User: The target is a bacterial acylphosphatase, a small enzyme that hydrolyzes acyl phosphates. Its site spans the end of a helix, neighboring strands and loops, and the C-terminal stretch.

Target sequence: MKRFRAVVRGRVQGVGFRYYTQEKAMSLGLVGYVRNRPDRTVEVIAEGPADTMEEFLRWLHQGPSSASVTRVHVYWQTPQYEFDTFEVRF

Starting antibody Fv: VH: QVQLVQSGAEVKKPGSSVKVSCKASGGTFSIYGIHWVRQAPGQGLEWIGRILTLFDYTNYNQKFKGRATITADKSTSTAYMELSSLRSEDTAVYYCARVTSHYGRALAYWGQGTLVTVSS VL: QIQLTQSPSSLSASVGDRVTITCSASSSVRNIYWYQQKPGKAPKAWIYYNTNLISGVPSRFSGSGSGTDYTLTISSLQPEDFATYYCQQSNRGIVTFGGGTKVEIK

A model of the two together, with the target as the first chain:
């Protein structure tokens, strides 16, 4: 069981990024949330098994075709088991 | 759409145990937490606990820790709540509930409820 | 554990009245959720993330507040709004509910 907070930079707001992120996380069986930040980055909190968490992180570096991800800052954290699903927050 | 169907009403003696089932249909079972909430007659809602079915990870209201056991069977899309050492004050309607991906942690889907009556 | 105290525990009101229900937390909470429950029925999710209406909830309902103090307001009470309302929070997977506010017809 792993947890991270990721800050995604690039052309990542206004391009459907949050909804594609939710779809990908749910397909991998991960919980957490994604939200837009005022500084035009996207914040992702995710919890799940190590293998799927690493796959999700690789996906975040690429993003959906509608987005242009330039950098992902990753902060690994102790699992909190606080989420029931993967949410889009506003 | 998503439905949560619970097992039928039960009458129990003090000191016994009850196990209530909650079968989910119409959606993906394993990626949502399943909560258990009870309501005694004329009283408010009391959260018992929840299970993260993907991880077999449980959280309990401290009041019920040691008496409540929440489990899930992914193959049948069914969650269970067992309450042991029953007392008359455990008489209540027991609900299962879960979130949806759209409304955050709001419990958007509820089972029909299971009346458990504990009488001497 | 965060305790939620609702006030009042009950009230009587007439159709058309403005109704305000409060939910006070024992420590700061980020998000409050509200539920409507009618007798003999399971609760229904009503408001999420403090202020957002669940789909199908009439616009006469609103939520507000931050920190420890939150409110649910019905701007013009309708016959179908007579019910009990509960607030709820979730922190680190632990859920608590308020004690409920019963809204009755005058």
């Amino acid at each position: 069981m792993k947890r991270f907070r990721a800050v995604v930079r690039g052309r990542v707001q206004g391009v459907g990024f949050r909804y594609y992120t939710q779809e990908k996380a749910m397909s991998l069986g991960l919980v957490g949330y994604v939200r837009n930040r005022p500084d035009r980055t996207v914040e992702v909190i995710a919890e799940g098994p190590a293998d799927t968490m690493e796959e999700f992180l690789r996906w975040l570096h690429q993003g959906p075709s509608s987005a242009s991800v330039t950098r992902v800052h990753v902060y690994w954290q102790t699992p909190q088991y606080e989420f029931d699903t993967f949410e889009v927050r506003f | 759409q998503v439905q949560l169907v619970q097992s039928g009403a039960e009458v129990k003696k003090p000191g016994s145990s009850v196990k209530v089932s909650c079968k989910a249909s119409g959606g993906t079972f394993s990626i949502y937490g399943i909560h258990w909430v009870r309501q005694a007659p004329g009283q408010g809602l009391e959260w018992i606990g929840r299970i993260l079915t993907l991880f077999d990870y449980t959280n309990y209201n401290q009041k019920f820790k040691g008496r409540a056991t929440i489990t899930a069977d992914k193959s049948t899309s069914t969650a269970y709540m067992e309450l042991s050492s029953l007392r008359s004050e455990d008489t209540a309607v027991y609900y299962c509930a879960r979130v949806t991906s759209h409304y955050g942690r709001a419990l958007a889907y509820w089972g029909q409820g299971t009346l458990v009556t504990v009488s001497s | 554990q965060i305790q939620l105290t609702q006030s009042p525990s009950s009230l009587s009101a007439s159709v058309g009245d403005r109704v305000t229900i409060t939910c006070s937390a024992s420590s700061s909470v980020r998000n409050i959720y509200w539920y409507q429950q009618k007798p003999g029925k399971a609760p229904k999710a009503w408001i999420y993330y403090n202020t957002n209406l669940i789909s199908g909830v009439p616009s006469r309902f609103s939520g507000s507040g931050s920190g420890t103090d939150y409110t649910l307001t019905i701007s013009s009470l309708q016959p179908e709004d007579f019910a009990t309302y509960y607030c709820q929070q979730s922190n680190r997977g632990i859920v608590t509910f308020g004690g409920g506010t019963k809204v009755e017809i005058k």

Reply: All structures and outcomes here are computed, and only experiments could confirm them. Numbering is sequential along each chain. Antibody residues are marked heavy or light, and unmarked residues are the target's.

User: With the starting Fv as the baseline, what does heavy Y32E+L52R do?

Reply: Heavy Y32 in CDR-H1 rests against M26 and T85, and heavy L52 in CDR-H2 against Y81. The design is far inferior by the score and has no reliable pose. Charges probably suit these packing positions poorly, though either swap could be responsible.

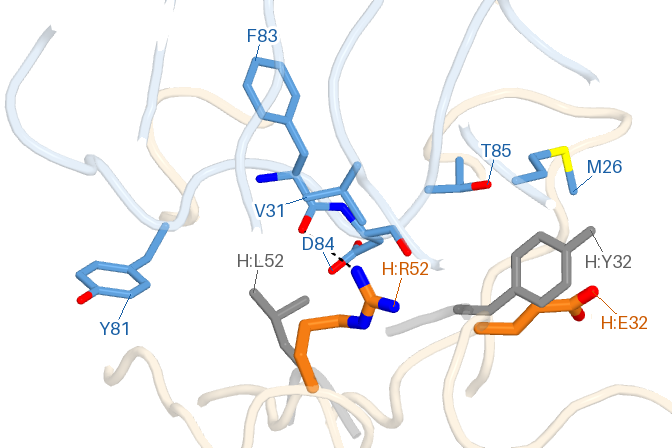
Heavy Y32E+L52R is shown with old side chains gray, new ones orange, and target residues, including M26, Y81 and T85, blue. Here and below, any dashes link polar atoms that lie close in one sampled model; the text counts only contacts that most of the models share.

User: What about heavy G33P+L54I?

Reply: Heavy G33 makes a backbone-to-backbone hydrogen bond with D84, and heavy L54 lies against G29. This pair underperforms badly in silico, leaving the pose uncertain. Proline lacks an amide hydrogen and restricts the backbone, so it may disrupt that bond.

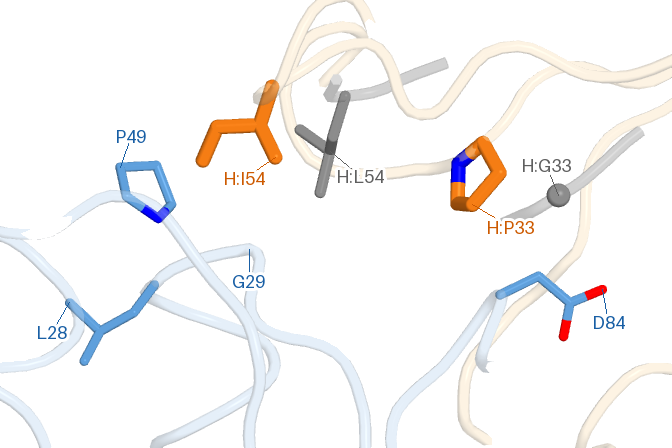
Heavy G33P+L54I appears with target L28, G29, P49 and D84.

User: And heavy Y57D+S101N?

Reply: Heavy Y57 in CDR-H2 packs against Y81. Heavy S101 in CDR-H3 touches M26 and bonds to Q22 through its backbone. By the score, the result is far inferior. No dependable pose emerges, so lost aromatic packing is only a possible cause.

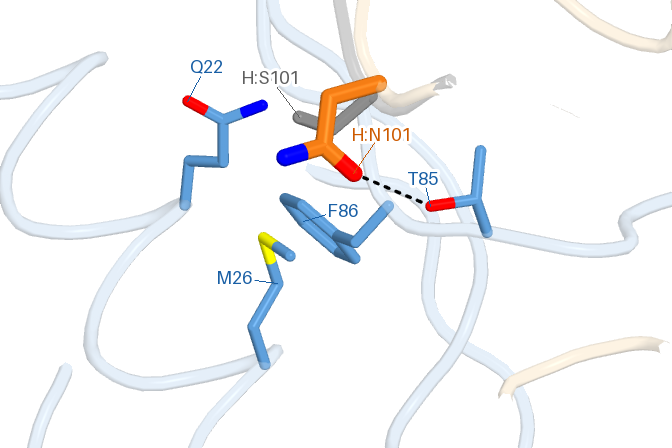
Heavy S101N is drawn near target Q22, M26, T85 and F86.

User: How does heavy R50L + light G93N fare?

Reply: Heavy R50 in CDR-H2 forms a salt bridge with D84 and bonds to the Y81 backbone. Light G93 in CDR-L3 grazes Y81 and E82. The design underperforms in silico. Its pose is unresolved, but leucine's side chain can supply neither of arginine's polar interactions.

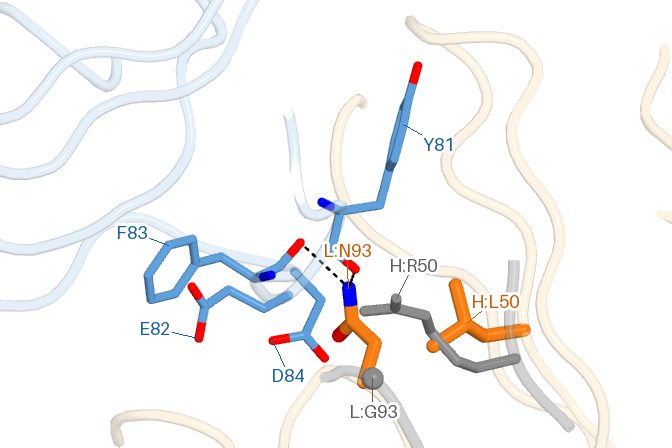
Heavy R50L + light G93N is shown beside target Y81 through D84.

User: What happens with heavy H35K+S101Q?

Reply: Heavy H35 in CDR-H1 touches and hydrogen-bonds to D84, while heavy S101 meets Q22 and M26. The pair is inferior by the score. Lysine gains a salt bridge with D84, but glutamine only brushes Q22, T85 and F86. Looser contact with the helix may outweigh the added charge pair.

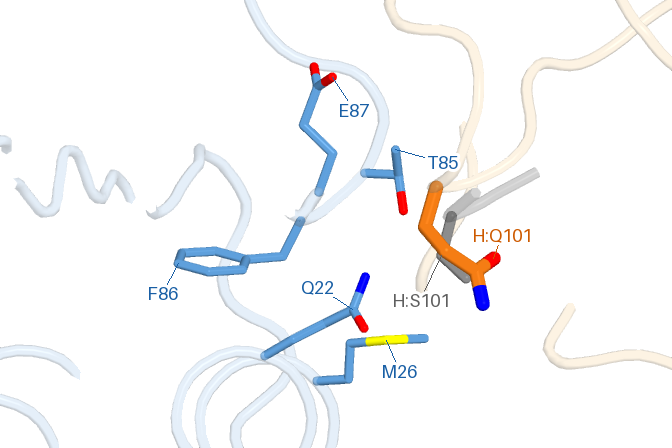
Heavy S101Q appears near target Q22, M26, T85 and F86.

User: And heavy Y57E + light Y48A?

Reply: Heavy Y57 leans on Y81, and framework residue light Y48 has no lasting target contact. In silico, this underperforms severely, with no trustworthy pose. Glutamate may be a poor substitute for the ring, or alanine may remove support beneath the loops.

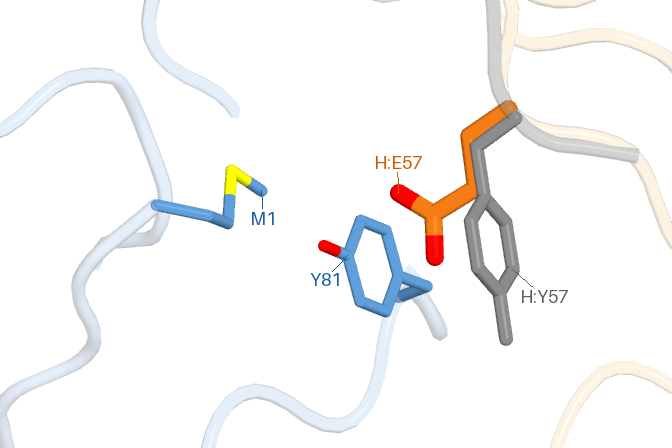
Heavy Y57E is overlaid on the earlier design's pose, near target M1 and Y81.

User: What does heavy G104H + light N52L change?

Reply: Heavy G104 in CDR-H3 skims E87, and light N52 in CDR-L2 makes no consistent contact. The design is about level with the baseline. Histidine packs against E87 and F90 and bonds to the V88 backbone, while leucine reaches F90. However, light Y49 loses its E87 bond and R89 packing, perhaps cancelling the gains. The starting Fv remains the baseline.

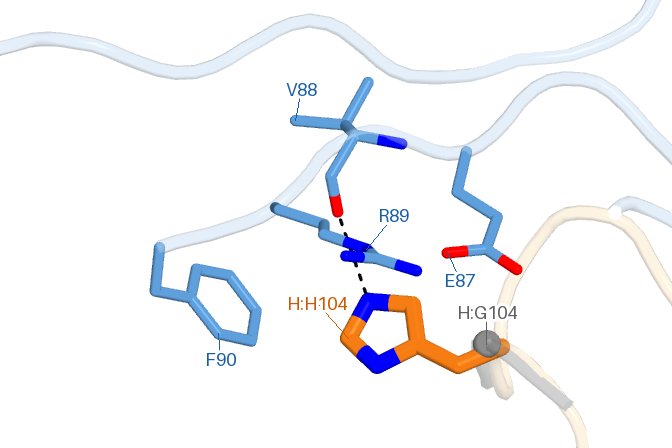
Heavy G104H is shown with target E87 through F90.

User: How about heavy I31N + light R92K?

Reply: Heavy I31 in CDR-H1 sits against M26, and light R92 in CDR-L3 touches and bonds to Q80. This design is far superior by the score and becomes the baseline. Asparagine keeps the M26 packing and adds a hydrogen bond to that residue's backbone, while its own backbone bonds to T85. Lysine preserves both Q80 contacts. Elsewhere, heavy L52 reaches D84 and light Y49 bonds to R89, though heavy V99 leaves T85. A small amide plausibly suits exposed backbone at the helix end, but neither swap is tested alone.

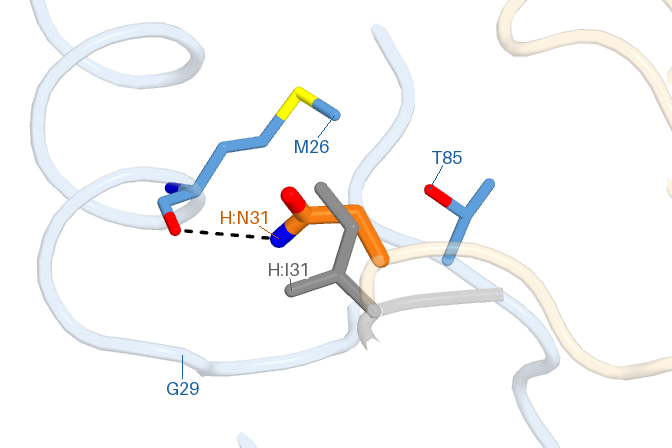
Heavy I31N appears beside target M26, G29 and T85.

User: What comes of light Y49Q+G93H?

Reply: Light Y49 in CDR-L2 now bonds to E87 and R89 and lies against R89, while light G93 grazes Y81 and E82. The pair underperforms greatly in silico. Histidine bonds to the Q80 backbone, but glutamine hardly reaches E87, and light K92 loses its Q80 packing. Giving up tyrosine's reach and surface is a likely cost.

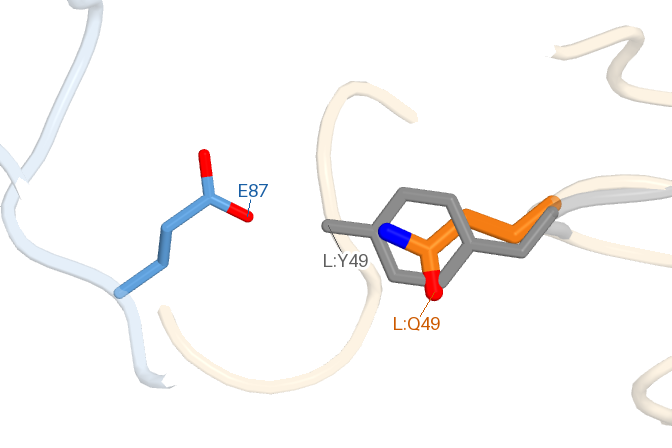
Light Y49Q is shown near target E87, with the old binder overlaid on the new pose.

User: And heavy L54V+R105Y?

Reply: Heavy L54 touches G29. Heavy R105 in CDR-H3 packs against F83, close to the similarly charged R89. The design is inferior by the score. Valine still meets G29, and tyrosine contacts E82 and F83 and bonds to the E82 backbone, while light K92 loses its Q80 packing. These contacts do not clearly explain the decline.

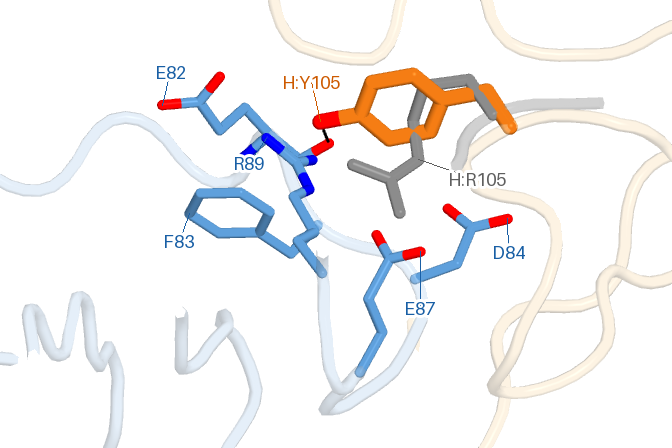
Heavy R105Y is drawn with target E82, F83 and R89.

User: What about heavy R50Y+S101Q?

Reply: Heavy R50 holds D84 and the Y81 backbone, and heavy S101 now pairs backbone to backbone with V88. In silico, the design underperforms by a wide margin. Tyrosine merely rests on D84, glutamine makes only glancing contacts, and light K92 loses its Q80 bond. The missing salt bridge and hydrogen bonds probably contribute.

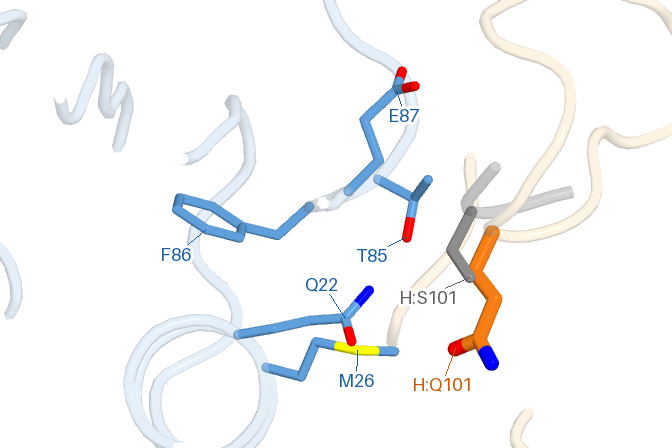
Heavy S101Q appears among target Q22, M26, T85 and E87.

User: How does heavy Y32F+Y57F compare?

Reply: Heavy Y32 contacts M26 and T85, and heavy Y57 contacts Y81. The score is essentially unchanged, and the baseline stays. Both phenylalanines retain the packing, suggesting that the rings matter more than the hydroxyls.

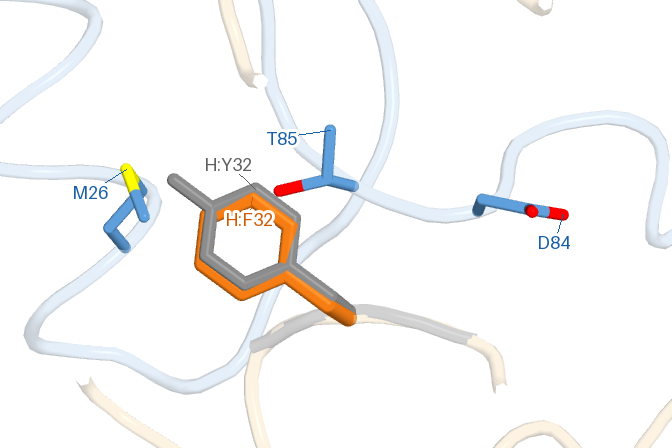
Heavy Y32F is shown beside target M26, D84 and T85.

User: And heavy N31I+S101N?

Reply: Heavy N31 bonds to M26 and T85, and heavy S101 to V88. This combination is far inferior by the score. Isoleucine keeps only the M26 packing, the new asparagine meets Q22 and M26 instead of V88, and light K92 lets go of Q80. That fits a role for heavy N31's hydrogen bonds, although every design enlarging heavy S101 has also declined.

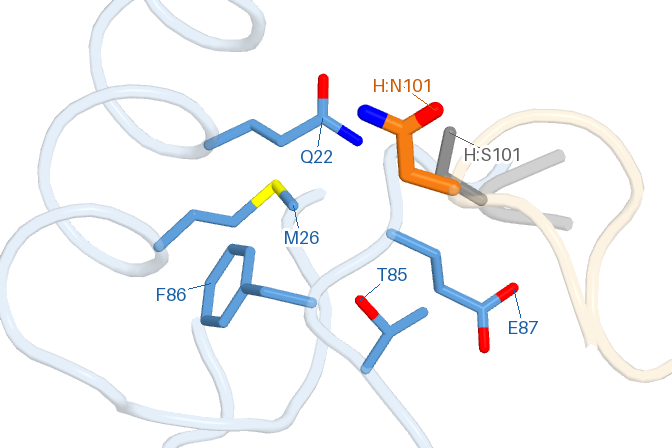
Heavy S101N is drawn beside target Q22, M26 and T85.

User: What does heavy Y57L+R105W do?

Reply: Heavy Y57 lies on Y81, and heavy R105 on F83. The design underperforms sharply in silico. Leucine still touches Y81, and tryptophan covers E82 through D84, bonding to the E82 backbone. Yet heavy R50 and heavy L52 lose their Y81 contacts, and light K92 its Q80 bond. The altered shapes may displace these neighbors.

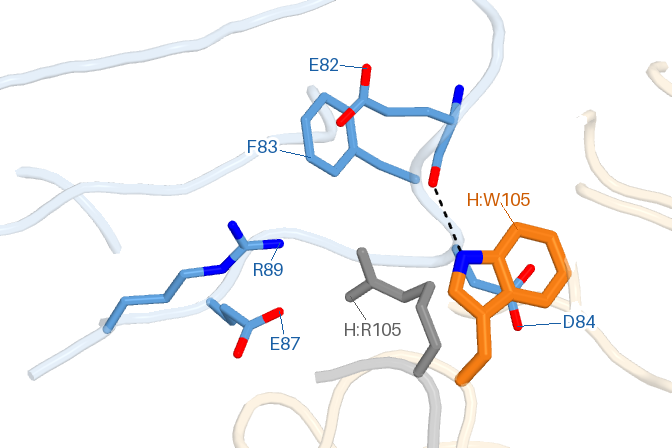
Heavy R105W appears with target E82, F83, D84 and R89.

User: What about heavy T53P+G104Y?

Reply: Heavy T53 in CDR-H2 has no persistent target contact, and heavy G104 only skims E87. The pair outperforms in silico and is carried forward as the baseline. Tyrosine packs against R89 and heavy S101 gains a bond to Q22, although light Y49 loses both hydrogen bonds and heavy L52 leaves Y81. Proline makes no regular contact either. The ring may add useful surface and proline may stiffen its loop, but their contributions cannot be separated.

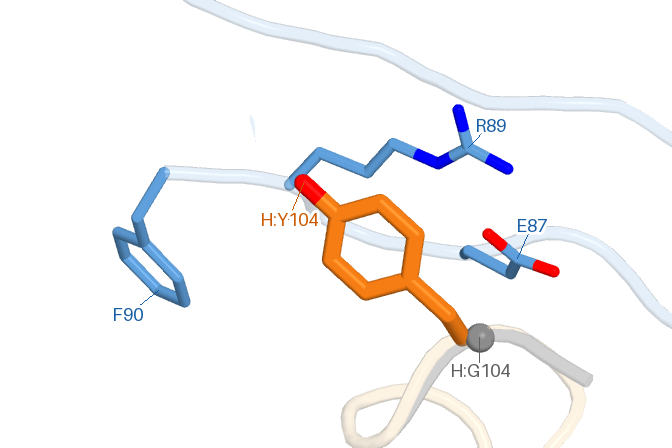
Heavy G104Y is shown near target E87, R89 and F90.

User: And heavy L54V+Y103M?

Reply: Heavy L54 rests on G29, while heavy Y103 in CDR-H3 has no stable target partner. By the score, this is far inferior. Valine keeps the G29 contact, methionine brushes E87, and heavy R105 loses a salt bridge it makes with E82 in the baseline. An indirect effect on CDR-H3 shape is possible.

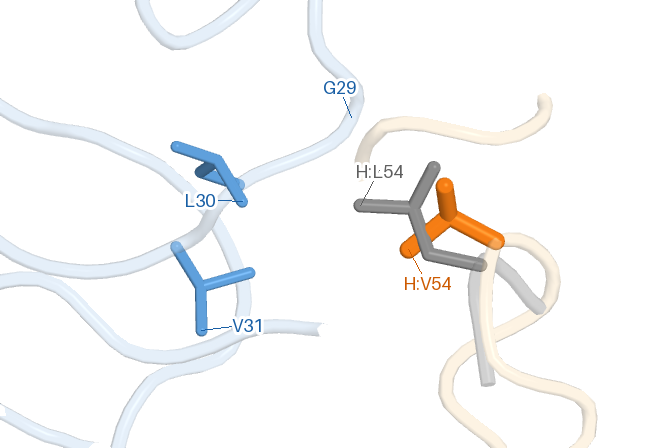
Heavy L54V appears beside target G29, L30 and V31.

User: How does heavy H102T + light N52R fare?

Reply: Heavy H102 in CDR-H3 grazes V88, and light N52 lacks a regular contact. The design roughly ties in silico and is not kept. Threonine has no lasting contact, arginine just reaches F90, and heavy S101 loses its V88 bond, which suggests that this bond is dispensable here.

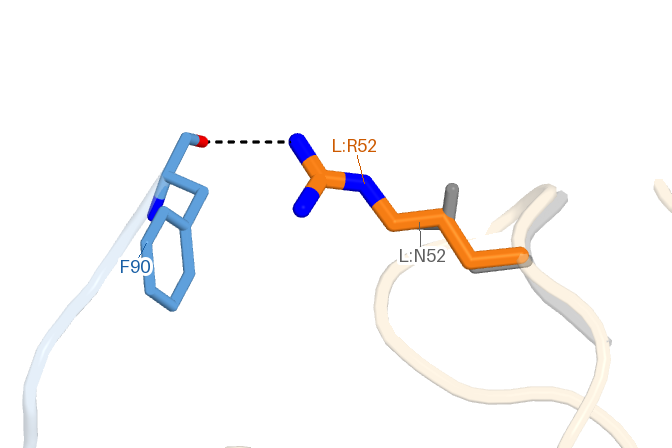
Light N52R is drawn with target F90.

User: What happens with heavy L54V+Y104G?

Reply: Heavy L54 meets G29, and heavy Y104 meets R89. The design underperforms heavily in silico. Valine scarcely reaches G29, glycine gives up R89, and heavy S101 loses its Q22 bond. Heavy N31 trades its T85 bond for contacts with G29 and L30. Trimming both side chains may let the interface shift.

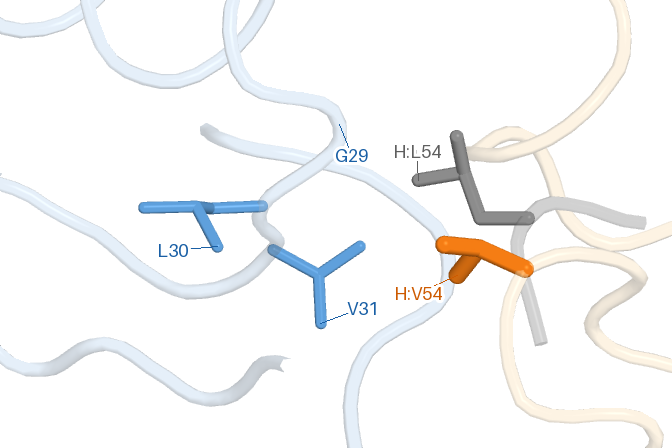
Heavy L54V is shown with target G29, L30 and V31.

User: Which design is best overall?

Reply: Heavy I31N+T53P+G104Y with light R92K is far superior to the start by the score, and its interface is confidently predicted.

Its sequence: VH: QVQLVQSGAEVKKPGSSVKVSCKASGGTFSNYGIHWVRQAPGQGLEWIGRILPLFDYTNYNQKFKGRATITADKSTSTAYMELSSLRSEDTAVYYCARVTSHYYRALAYWGQGTLVTVSS VL: QIQLTQSPSSLSASVGDRVTITCSASSSVRNIYWYQQKPGKAPKAWIYYNTNLISGVPSRFSGSGSGTDYTLTISSLQPEDFATYYCQQSNKGIVTFGGGTKVEIK

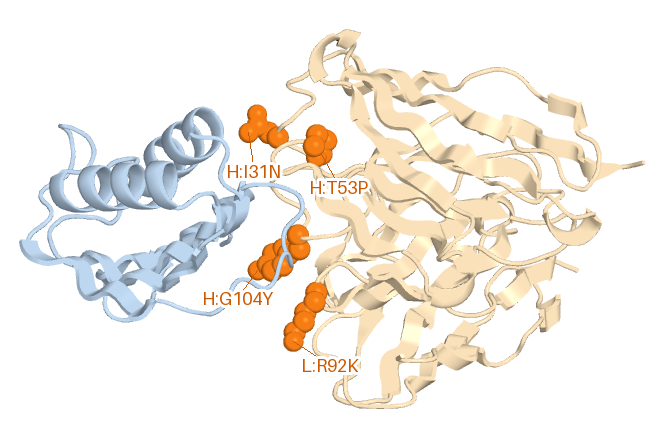
The whole final complex shows the target in pale blue and the binder in pale orange, with side chains that differ from the start as orange spheres.

User: What does this target want from a binder?

Reply: The predictions favor a polar network around D84, built from the backbone of heavy G33, the histidine at heavy 35 and the arginine at heavy 50. At the helix, they favor small hydrogen-bonding residues, with heavy N31 at M26 and heavy S101 at Q22.

Packing surrounds that network. Tyrosine or phenylalanine serves at heavy 32 against M26 and T85, and at heavy 57 against Y81. Heavy L54 covers G29, and heavy F55, never swapped, meets M1, V31, G48 and P49. Along the C-terminal stretch, the best model places light K92 at Q80, positively charged heavy R105 at E82 and aromatic heavy Y104 on R89.

The predictions disfavor charges at heavy 32, 52 and 57, proline at heavy 33, beta-branched residues at heavy 54, larger amides at heavy 101, aromatics at heavy 105, and replacing heavy R50 or light Y49. Because the swaps come in pairs, each single-position preference remains an inference.